Client: The target is a serine hydrolase family protein from Pseudomonadota.

Target sequence: MDYPVFVVPGIGNSGPLHWQSMWQAAHSDWRRLEVEDWDQVVCDDWVSAIERQVAEIGEETVIVAHSLGCLAVVHWAVRHATRIRGALLVAVPDPAAPAFPAVAASGFIPLPSERLPFQTIVVSSTNDPYGSADFARARAAAWGGGLIEVGARGHLNGDSGLGDWPEGLKLIETFD

Starting binder: MTRYVFPLPNGEEFVLELDDDDDDDDDEKIDAADRRLAELYAEHGEKPSKNTKAIIAYLRAIR

The two are predicted to dock like this:
Amino acid sequence: MDYPVFVVPGIGNSGPLHWQSMWQAAHSDWRRLEVEDWDQVVCDDWVSAIERQVAEIGEETVIVAHSLGCLAVVHWAVRHATRIRGALLVAVPDPAAPAFPAVAASGFIPLPSERLPFQTIVVSSTNDPYGSADFARARAAAWGGGLIEVGARGHLNGDSGLGDWPEGLKLIETFD
Amino acid sequence: MTRYVFPLPNGEEFVLELDDDDDDDDDEKIDAADRRLAELYAEHGEKPSKNTKAIIAYLRAIR
């Protein structure tokens, strides 16, 4: 892997059984989003943290985001001219859906529908309780990204049976 | 069953479905999808996007 990877978890961070954490255990130089509060999320604060850290890491960054982190990356991408190599957006939640943790996560609506200025691949699960298959497909299309729909794998987190998710690692290796 | 969705320049989508268990047909299906995607993009005066090329390369690598 020739590019630096920047890991952007969702609300609550990612525990040790999450694929993001397992990837970082094997890649000690991969950076993780640094925020003050993982449990009360303000979009503007996460966008600011992403911009600060991507500017430090560099333009060859590949972002690997999960859940709420995907929304923060999309909001960041439309607000800042900073370049990256690409983003893997895994299990994108619908901020307008009833299951969205709106009390603990604010500032994500309206979700941008602009085409993103970098390579984007969205990975979705058909039974994700936070984001329907139709939502993921519509957003991938709007963002100009490819979509991989992996069947009924829940929220693609530590409970989803992905382990260290070698398929995801192979996928980010294909970013050009 | 995994679905690979490729956006096209006209806003339509090309979809490739592969069984998780069936490896024998996958090379042929991937090659056919690659050719068809090139044709569909060419109808709009374009080459396949980086995202399209990345997913095809990924599919060839996981076999």
């Amino acid at each position: 892997m020739d590019y630096p990877v920047f890991v952007v978890p969702g609300i609550g961070n990612s525990g040790p059984l999450h694929w993001q954490s397992m990837w970082q255990a094997a890649h000690s130089d991969w950076r993780r989003l640094e925020v003050e509060d993982w449990d009360q999320v303000v979009c503007d604060d996460w966008v600011s943290a992403i911009e600060r850290q991507v500017a430090e890491i560099g333009e060859e960054t590949v972002i690997v985001a999960h859940s709420l982190g995907c929304l923060a990356v999309v909001h960041w991408a439309v607000r800042h001219a900073t370049r990256i190599r690409g983003a893997l957006l895994v299990a994108v939640p619908d901020p307008a859906a009833p299951a969205f943790p709106a009390v603990a996560a604010s500032g994500f609506i309206p979700l941008p529908s602009e085409r993103l200025p970098f390579q984007t691949i969205v990975v979705s699960s058909t039974n994700d309780p936070y984001g329907s298959a139709d939502f993921a497909r519509a957003r991938a299309a709007a963002w100009g990204g490819g979509l991989i729909e992996v069947g009924a794998r829940g929220h693609l987190n530590g409970d989803s049976g992905l382990g260290d998710w070698p398929e995801g690692l192979k996928l980010i290796e294909t970013f050009d | 069953m995994t679905r690979y969705v490729f956006p096209l320049p006209n806003g339509e989508e090309f979809v490739l479905e592969l069984d998780d268990d069936d490896d024998d047909d996958d090379d042929e299906k991937i090659d056919a999808a690659d050719r068809r995607l090139a044709e569909l993009y060419a109808e709009h005066g374009e080459k396949p996007s980086k995202n399209t090329k990345a997913i095809i390369a990924y599919l060839r690598a996981i076999r």

Consultant: Every structure and binding outcome here is computed, not measured.

Client: The first step is Y58→K. On the binder's second helix, Y58 rests against the target's I148, E167, K170 and L171. What happens?

Consultant: Predicted binding is greatly reduced, so the starting design remains the reference, the best design so far, on which each mutation is made. The variant has no reliable bound arrangement. Lysine probably cannot replace the ring's broad packing surface, and it brings positive charge near target K170.

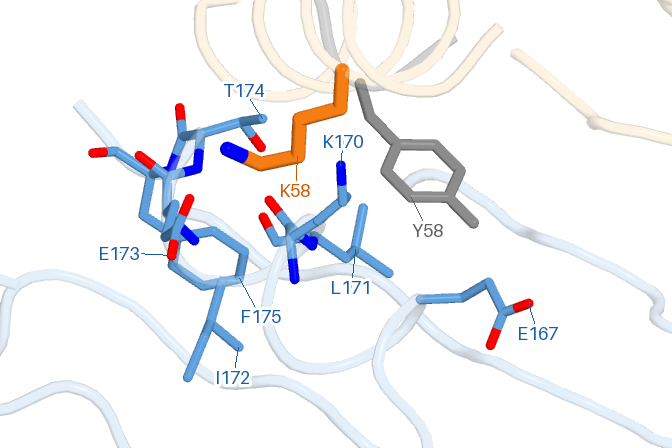
Y58→K overlaid on the reference pose near target K170, L171 and T174, with the old side chain gray, the new one orange and target residues blue. The close-ups each come from a single predicted structure, whose polar contacts are dashed; the text goes by what most predictions agree on, which may be fewer bonds.

Client: What about Y58→V, replacing the same ring?

Consultant: The modelled interface deteriorates sharply. Valine touches target K170, L171 and T174 but misses I148 and E167, and binder A54 loses its backbone hydrogen bond to T174. Nonpolar character alone seems insufficient without tyrosine's reach.

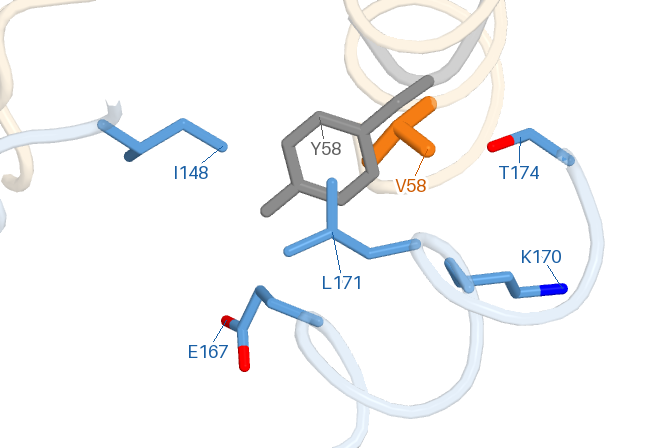
Y58→V with target I148, E167, K170, L171 and T174.

Client: On the binder's first strand, R3 makes a backbone hydrogen bond and a salt bridge with target E149, but lies near the positive R137. How does R3→E fare?

Consultant: It is predicted to be damaging. Glutamate keeps the backbone bond and forms a salt bridge with R137, but faces a like charge in E149, while binder E13 stops packing against R137. The exchange apparently costs more than it returns.

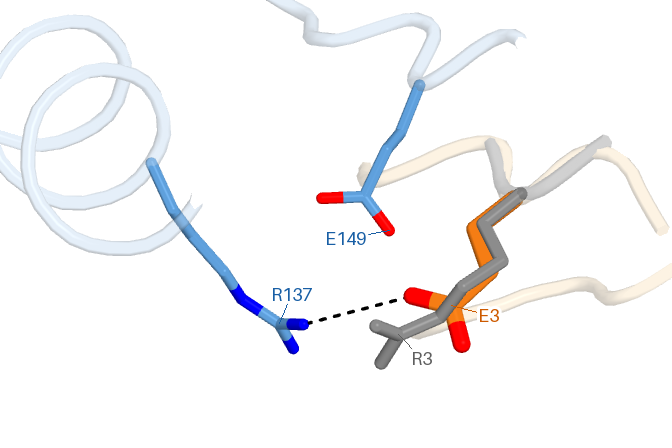
R3→E with target R137 and E149.

Client: Binder A54, on the second helix, sits against target T174 and makes that backbone hydrogen bond. What does A54→R do?

Consultant: Predicted binding falls steeply. Arginine hydrogen-bonds to target Q119 and the T174 backbone and reaches F175. However, binder K50 loses its backbone bond to Q119, and Y58 leaves target I148 and E167. The long side chain probably disturbs how the helix sits.

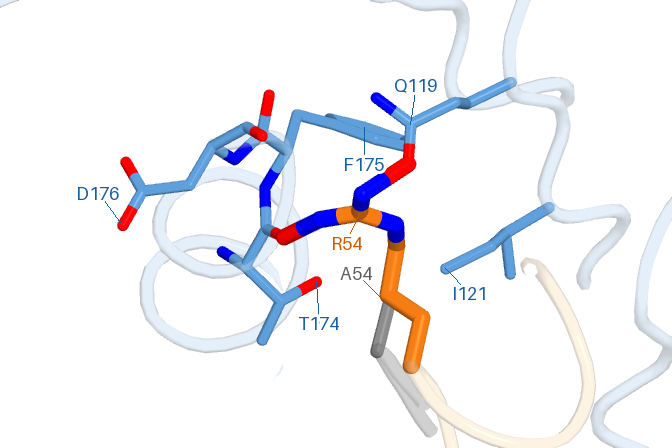
A54→R with target Q119, I121, T174, F175 and D176.

Client: And A54→D, a shorter, acidic replacement beside T174?

Consultant: This is predicted to be severely damaging, and no dependable binding pose emerges. A likely cause is that the carboxylate must shed water to enter a snug site without a compensating partner.

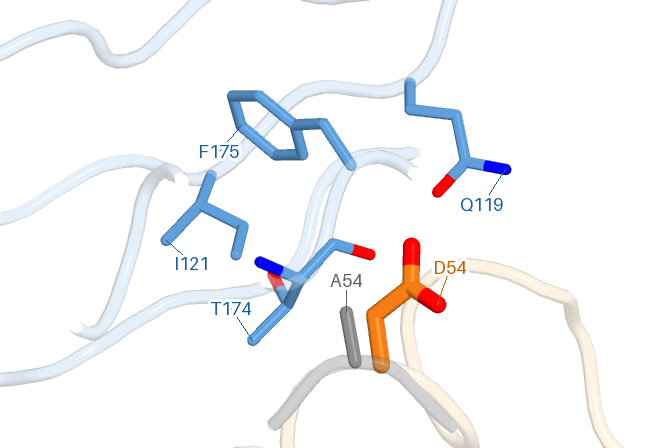
A54→D with target Q119, I121, T174 and F175.

Client: A54→Y puts an uncharged ring in that spot. What follows?

Consultant: The modelled interface again deteriorates badly. Tyrosine meets target Q119, T174 and D176, but binder K50 separates from Q119 and binder P7 from target G145. Together, these replacements suggest that position 54 needs to stay small.

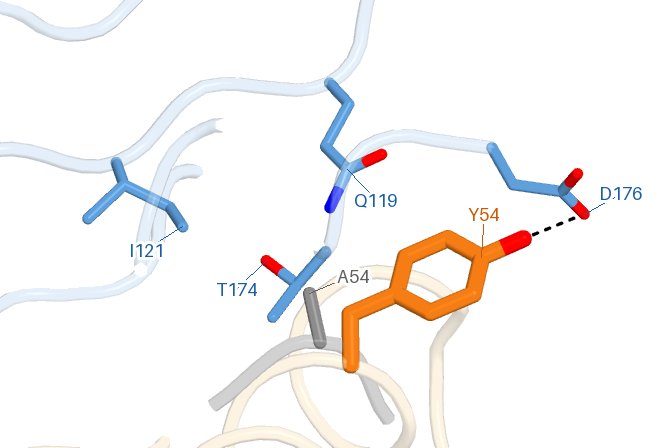
A54→Y with target Q119, I121, T174 and D176.

Client: Back at the arginine paired with target E149, what about R3→N?

Consultant: Predicted binding is essentially unchanged, and the reference keeps R3. Asparagine preserves the backbone pairing and replaces the salt bridge with a hydrogen bond to E149. Positive charge thus seems dispensable, whereas glutamate's negative charge may be the liability.

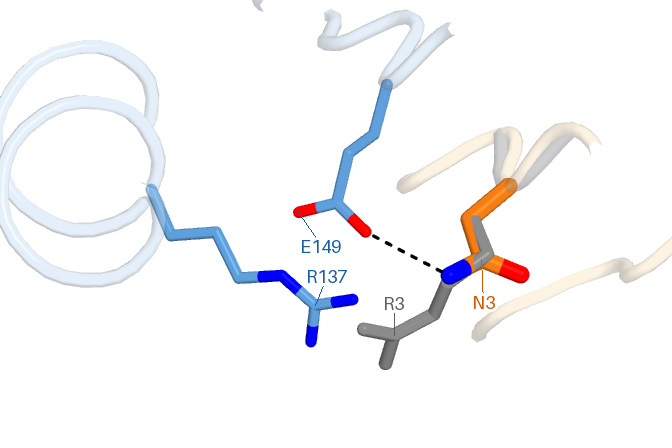
R3→N with target R137 and E149.

Client: Next is A61→L on the second helix, where alanine only grazes target K170.

Consultant: The modelled interface improves, and this becomes the reference. Leucine only brushes target K170 and T174, and binder I62 loses its packing with K170, so the contacts do not explain the gain.

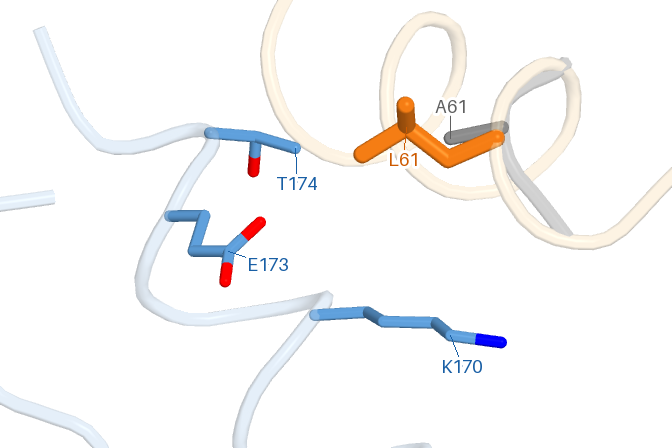
A61→L with target K170, E173 and T174.

Client: Binder P7, on the first strand, lies against target G145. What comes of P7→F?

Consultant: It is predicted to be advantageous, so the reference now carries A61→L + P7→F. The ring lies against target R137, A140, A141 and L147. Binder N51 picks up target G145 and I62 regains K170, although Y58 loses I148. Phenylalanine probably covers a largely nonpolar patch beyond proline's reach, and it may suit a strand better.

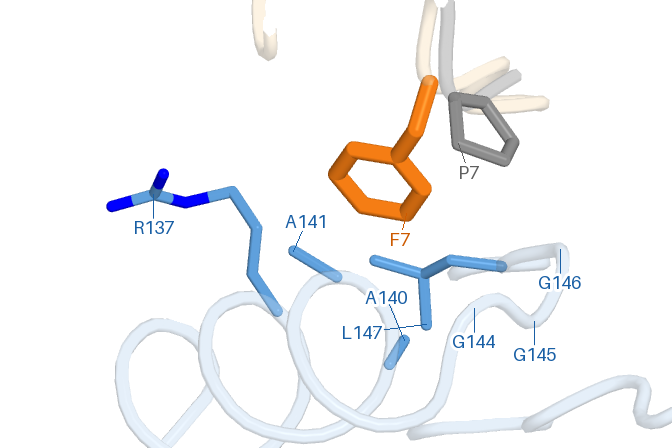
P7→F with target R137, A140, A141, G145 and L147.

Client: How about K53→R? This lysine on the second helix has no lasting target contact.

Consultant: The mutation is predicted to be tolerated, but it is not carried forward. Arginine forms a salt bridge with target D176, which may add little because water competes for both charges.

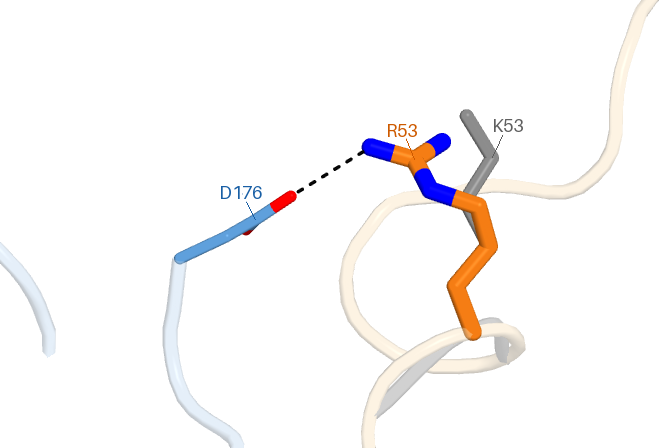
K53→R with target D176.

Client: On the same helix, K50 leans on target Q119 and bonds to it through the backbone. What does K50→L change?

Consultant: Predicted binding stays level, and K50 remains. Leucine keeps both interactions, which suggests that they depend on the backbone and side-chain carbons more than on charge.

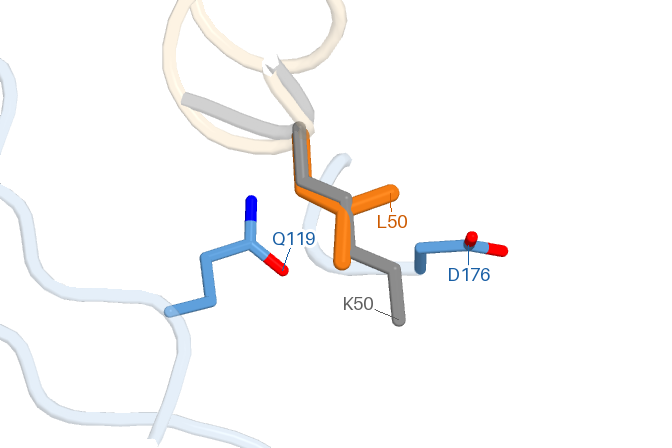
K50→L with target Q119 and D176.

Client: V15→E alters a second-strand residue with no persistent target contact. What is the result?

Consultant: Predicted binding is drastically reduced, and the binder cannot be placed with confidence. No lost direct contact accounts for this. Valine may support the binder's own fold, which a charged side chain could disrupt.

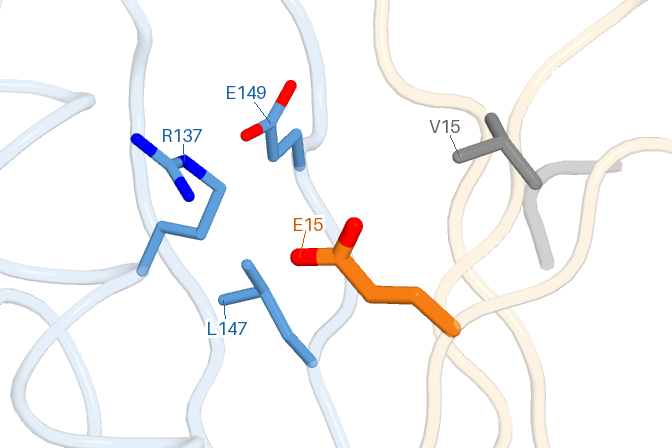
V15→E overlaid on the reference pose, with target R137, L147 and E149.

Client: Binder Y4, on the first strand, contacts target I148. What about Y4→V?

Consultant: This is predicted to be strongly damaging. Valine only skims target L147 and I148. The helix contacts also shift: binder Y58 trades K170 for I148, and I62 meets target E167. The ring may fill space that keeps strand and helix seated together.

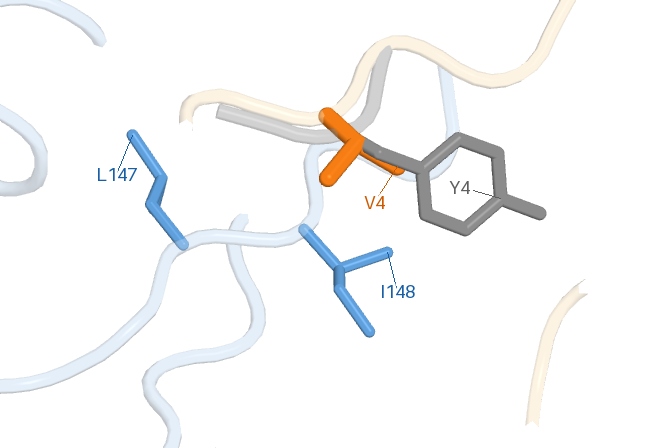
Y4→V with target L147 and I148.

Client: F14→Y adds a hydroxyl to a second-strand ring that has no regular contact with the target. Does it matter?

Consultant: The modelled interface is about the same, so F14 stays. Tyrosine does not engage the target either, and its ring probably preserves any structural role.

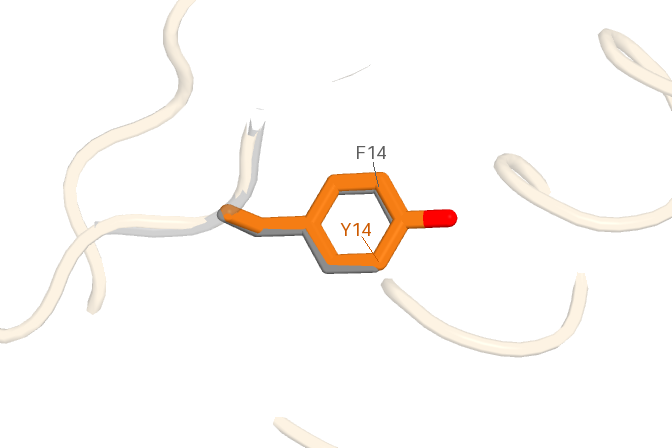
F14→Y, with no target residue near enough to show.

Client: K47→E reverses a charge in a binder loop, again without a stable target contact. What happens?

Consultant: Predicted binding is unchanged, and the reference retains K47. Glutamate finds no target partner, so this charge seems too remote to matter.

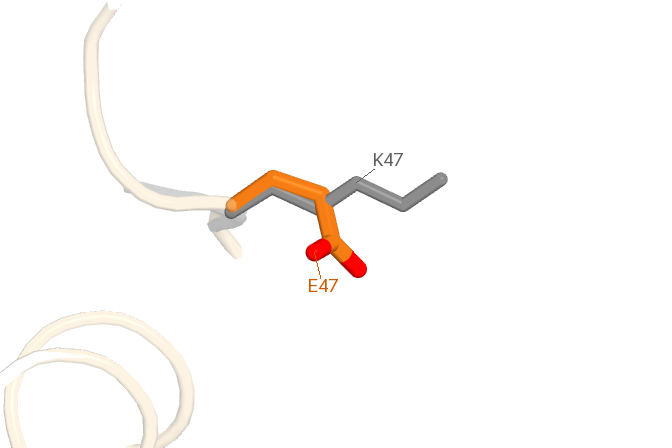
K47→E, with no target residue close enough to draw.

Client: And D21→E, at another loop position that does not engage the target?

Consultant: It is predicted to be tolerated, without being adopted. Glutamate also stays clear of the target, and a slightly longer side chain of the same charge presumably changes little.

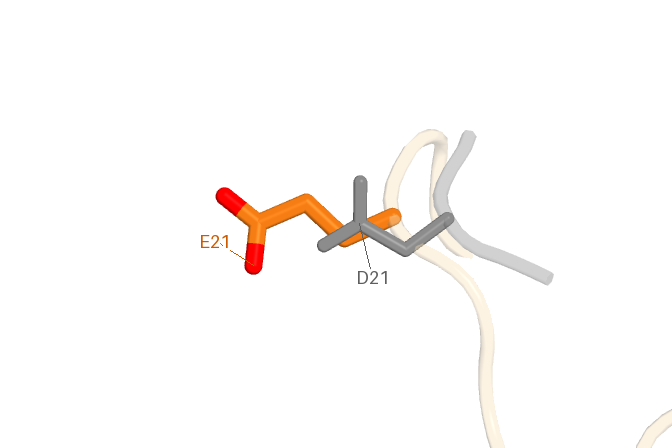
D21→E, with no target residue nearby.

Client: Binder A57, on the second helix, touches target T174. How does A57→I do?

Consultant: Predicted binding holds steady, and A57 is kept. Isoleucine still meets T174, while binder I55 loses contact with target I148. There appears to be more room here than at position 54, but no reward for filling it.

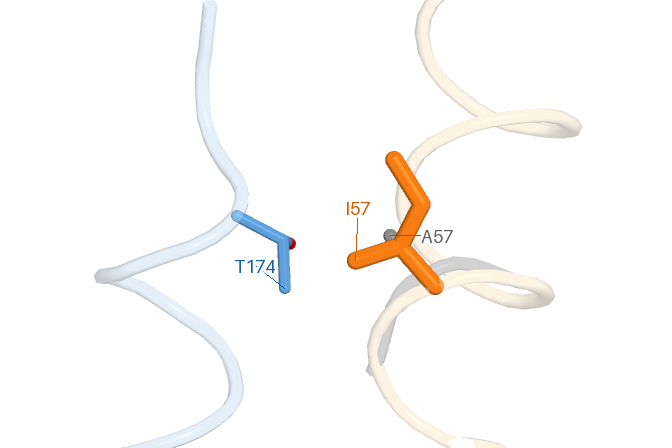
A57→I with target T174.

Client: T2→V changes a first-strand residue resting on target V150. What is the effect?

Consultant: The modelled interface is neither clearly better nor worse, so T2 remains. The similarly shaped valine keeps the contact, suggesting that threonine's hydroxyl contributes little.

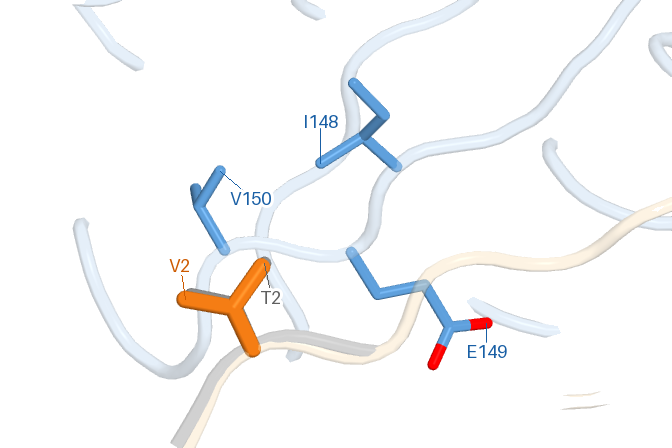
T2→V with target I148, E149 and V150.

Client: Which design is best overall?

Consultant: It is the reference carrying A61→L + P7→F. Its interface is confidently modelled, with L61 now resting on target K170, and predicted binding is greatly improved over the start.

Final binder: MTRYVFFLPNGEEFVLELDDDDDDDDDEKIDAADRRLAELYAEHGEKPSKNTKAIIAYLRLIR

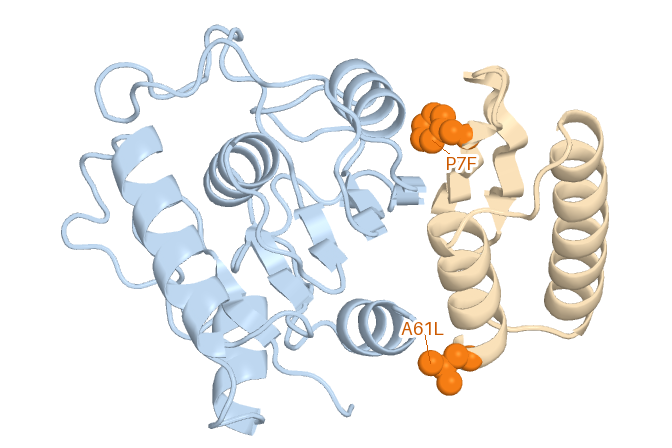
The final complex, with the target pale blue, the binder pale orange and the side chains from A61→L + P7→F as orange spheres.

Client: What does this target want from a binder?

Consultant: The predictions favor a strand and a helix working together. On the strand, binder positions 3 and 5 pair backbone to backbone with target E149 and L147. Position 3 accepts arginine or asparagine as a partner for E149. Aromatic rings are favored at 4, against target I148, and at 7, over R137, A140, A141 and L147.

On the helix, the predictions favor a small alanine at 54 against target T174, a large tyrosine at 58 across E167, K170 and L171, and leucine over alanine at 61. Binder N51 hydrogen-bonds to the target backbone, and E13 on the second strand forms a salt bridge with R137, though no mutation tests either.

The modelled results argue against bulk or charge at 54, giving up the rings at 4 and 58, and glutamate at 3 or 15. An added peripheral salt bridge and the loop changes bring no clear predicted gain.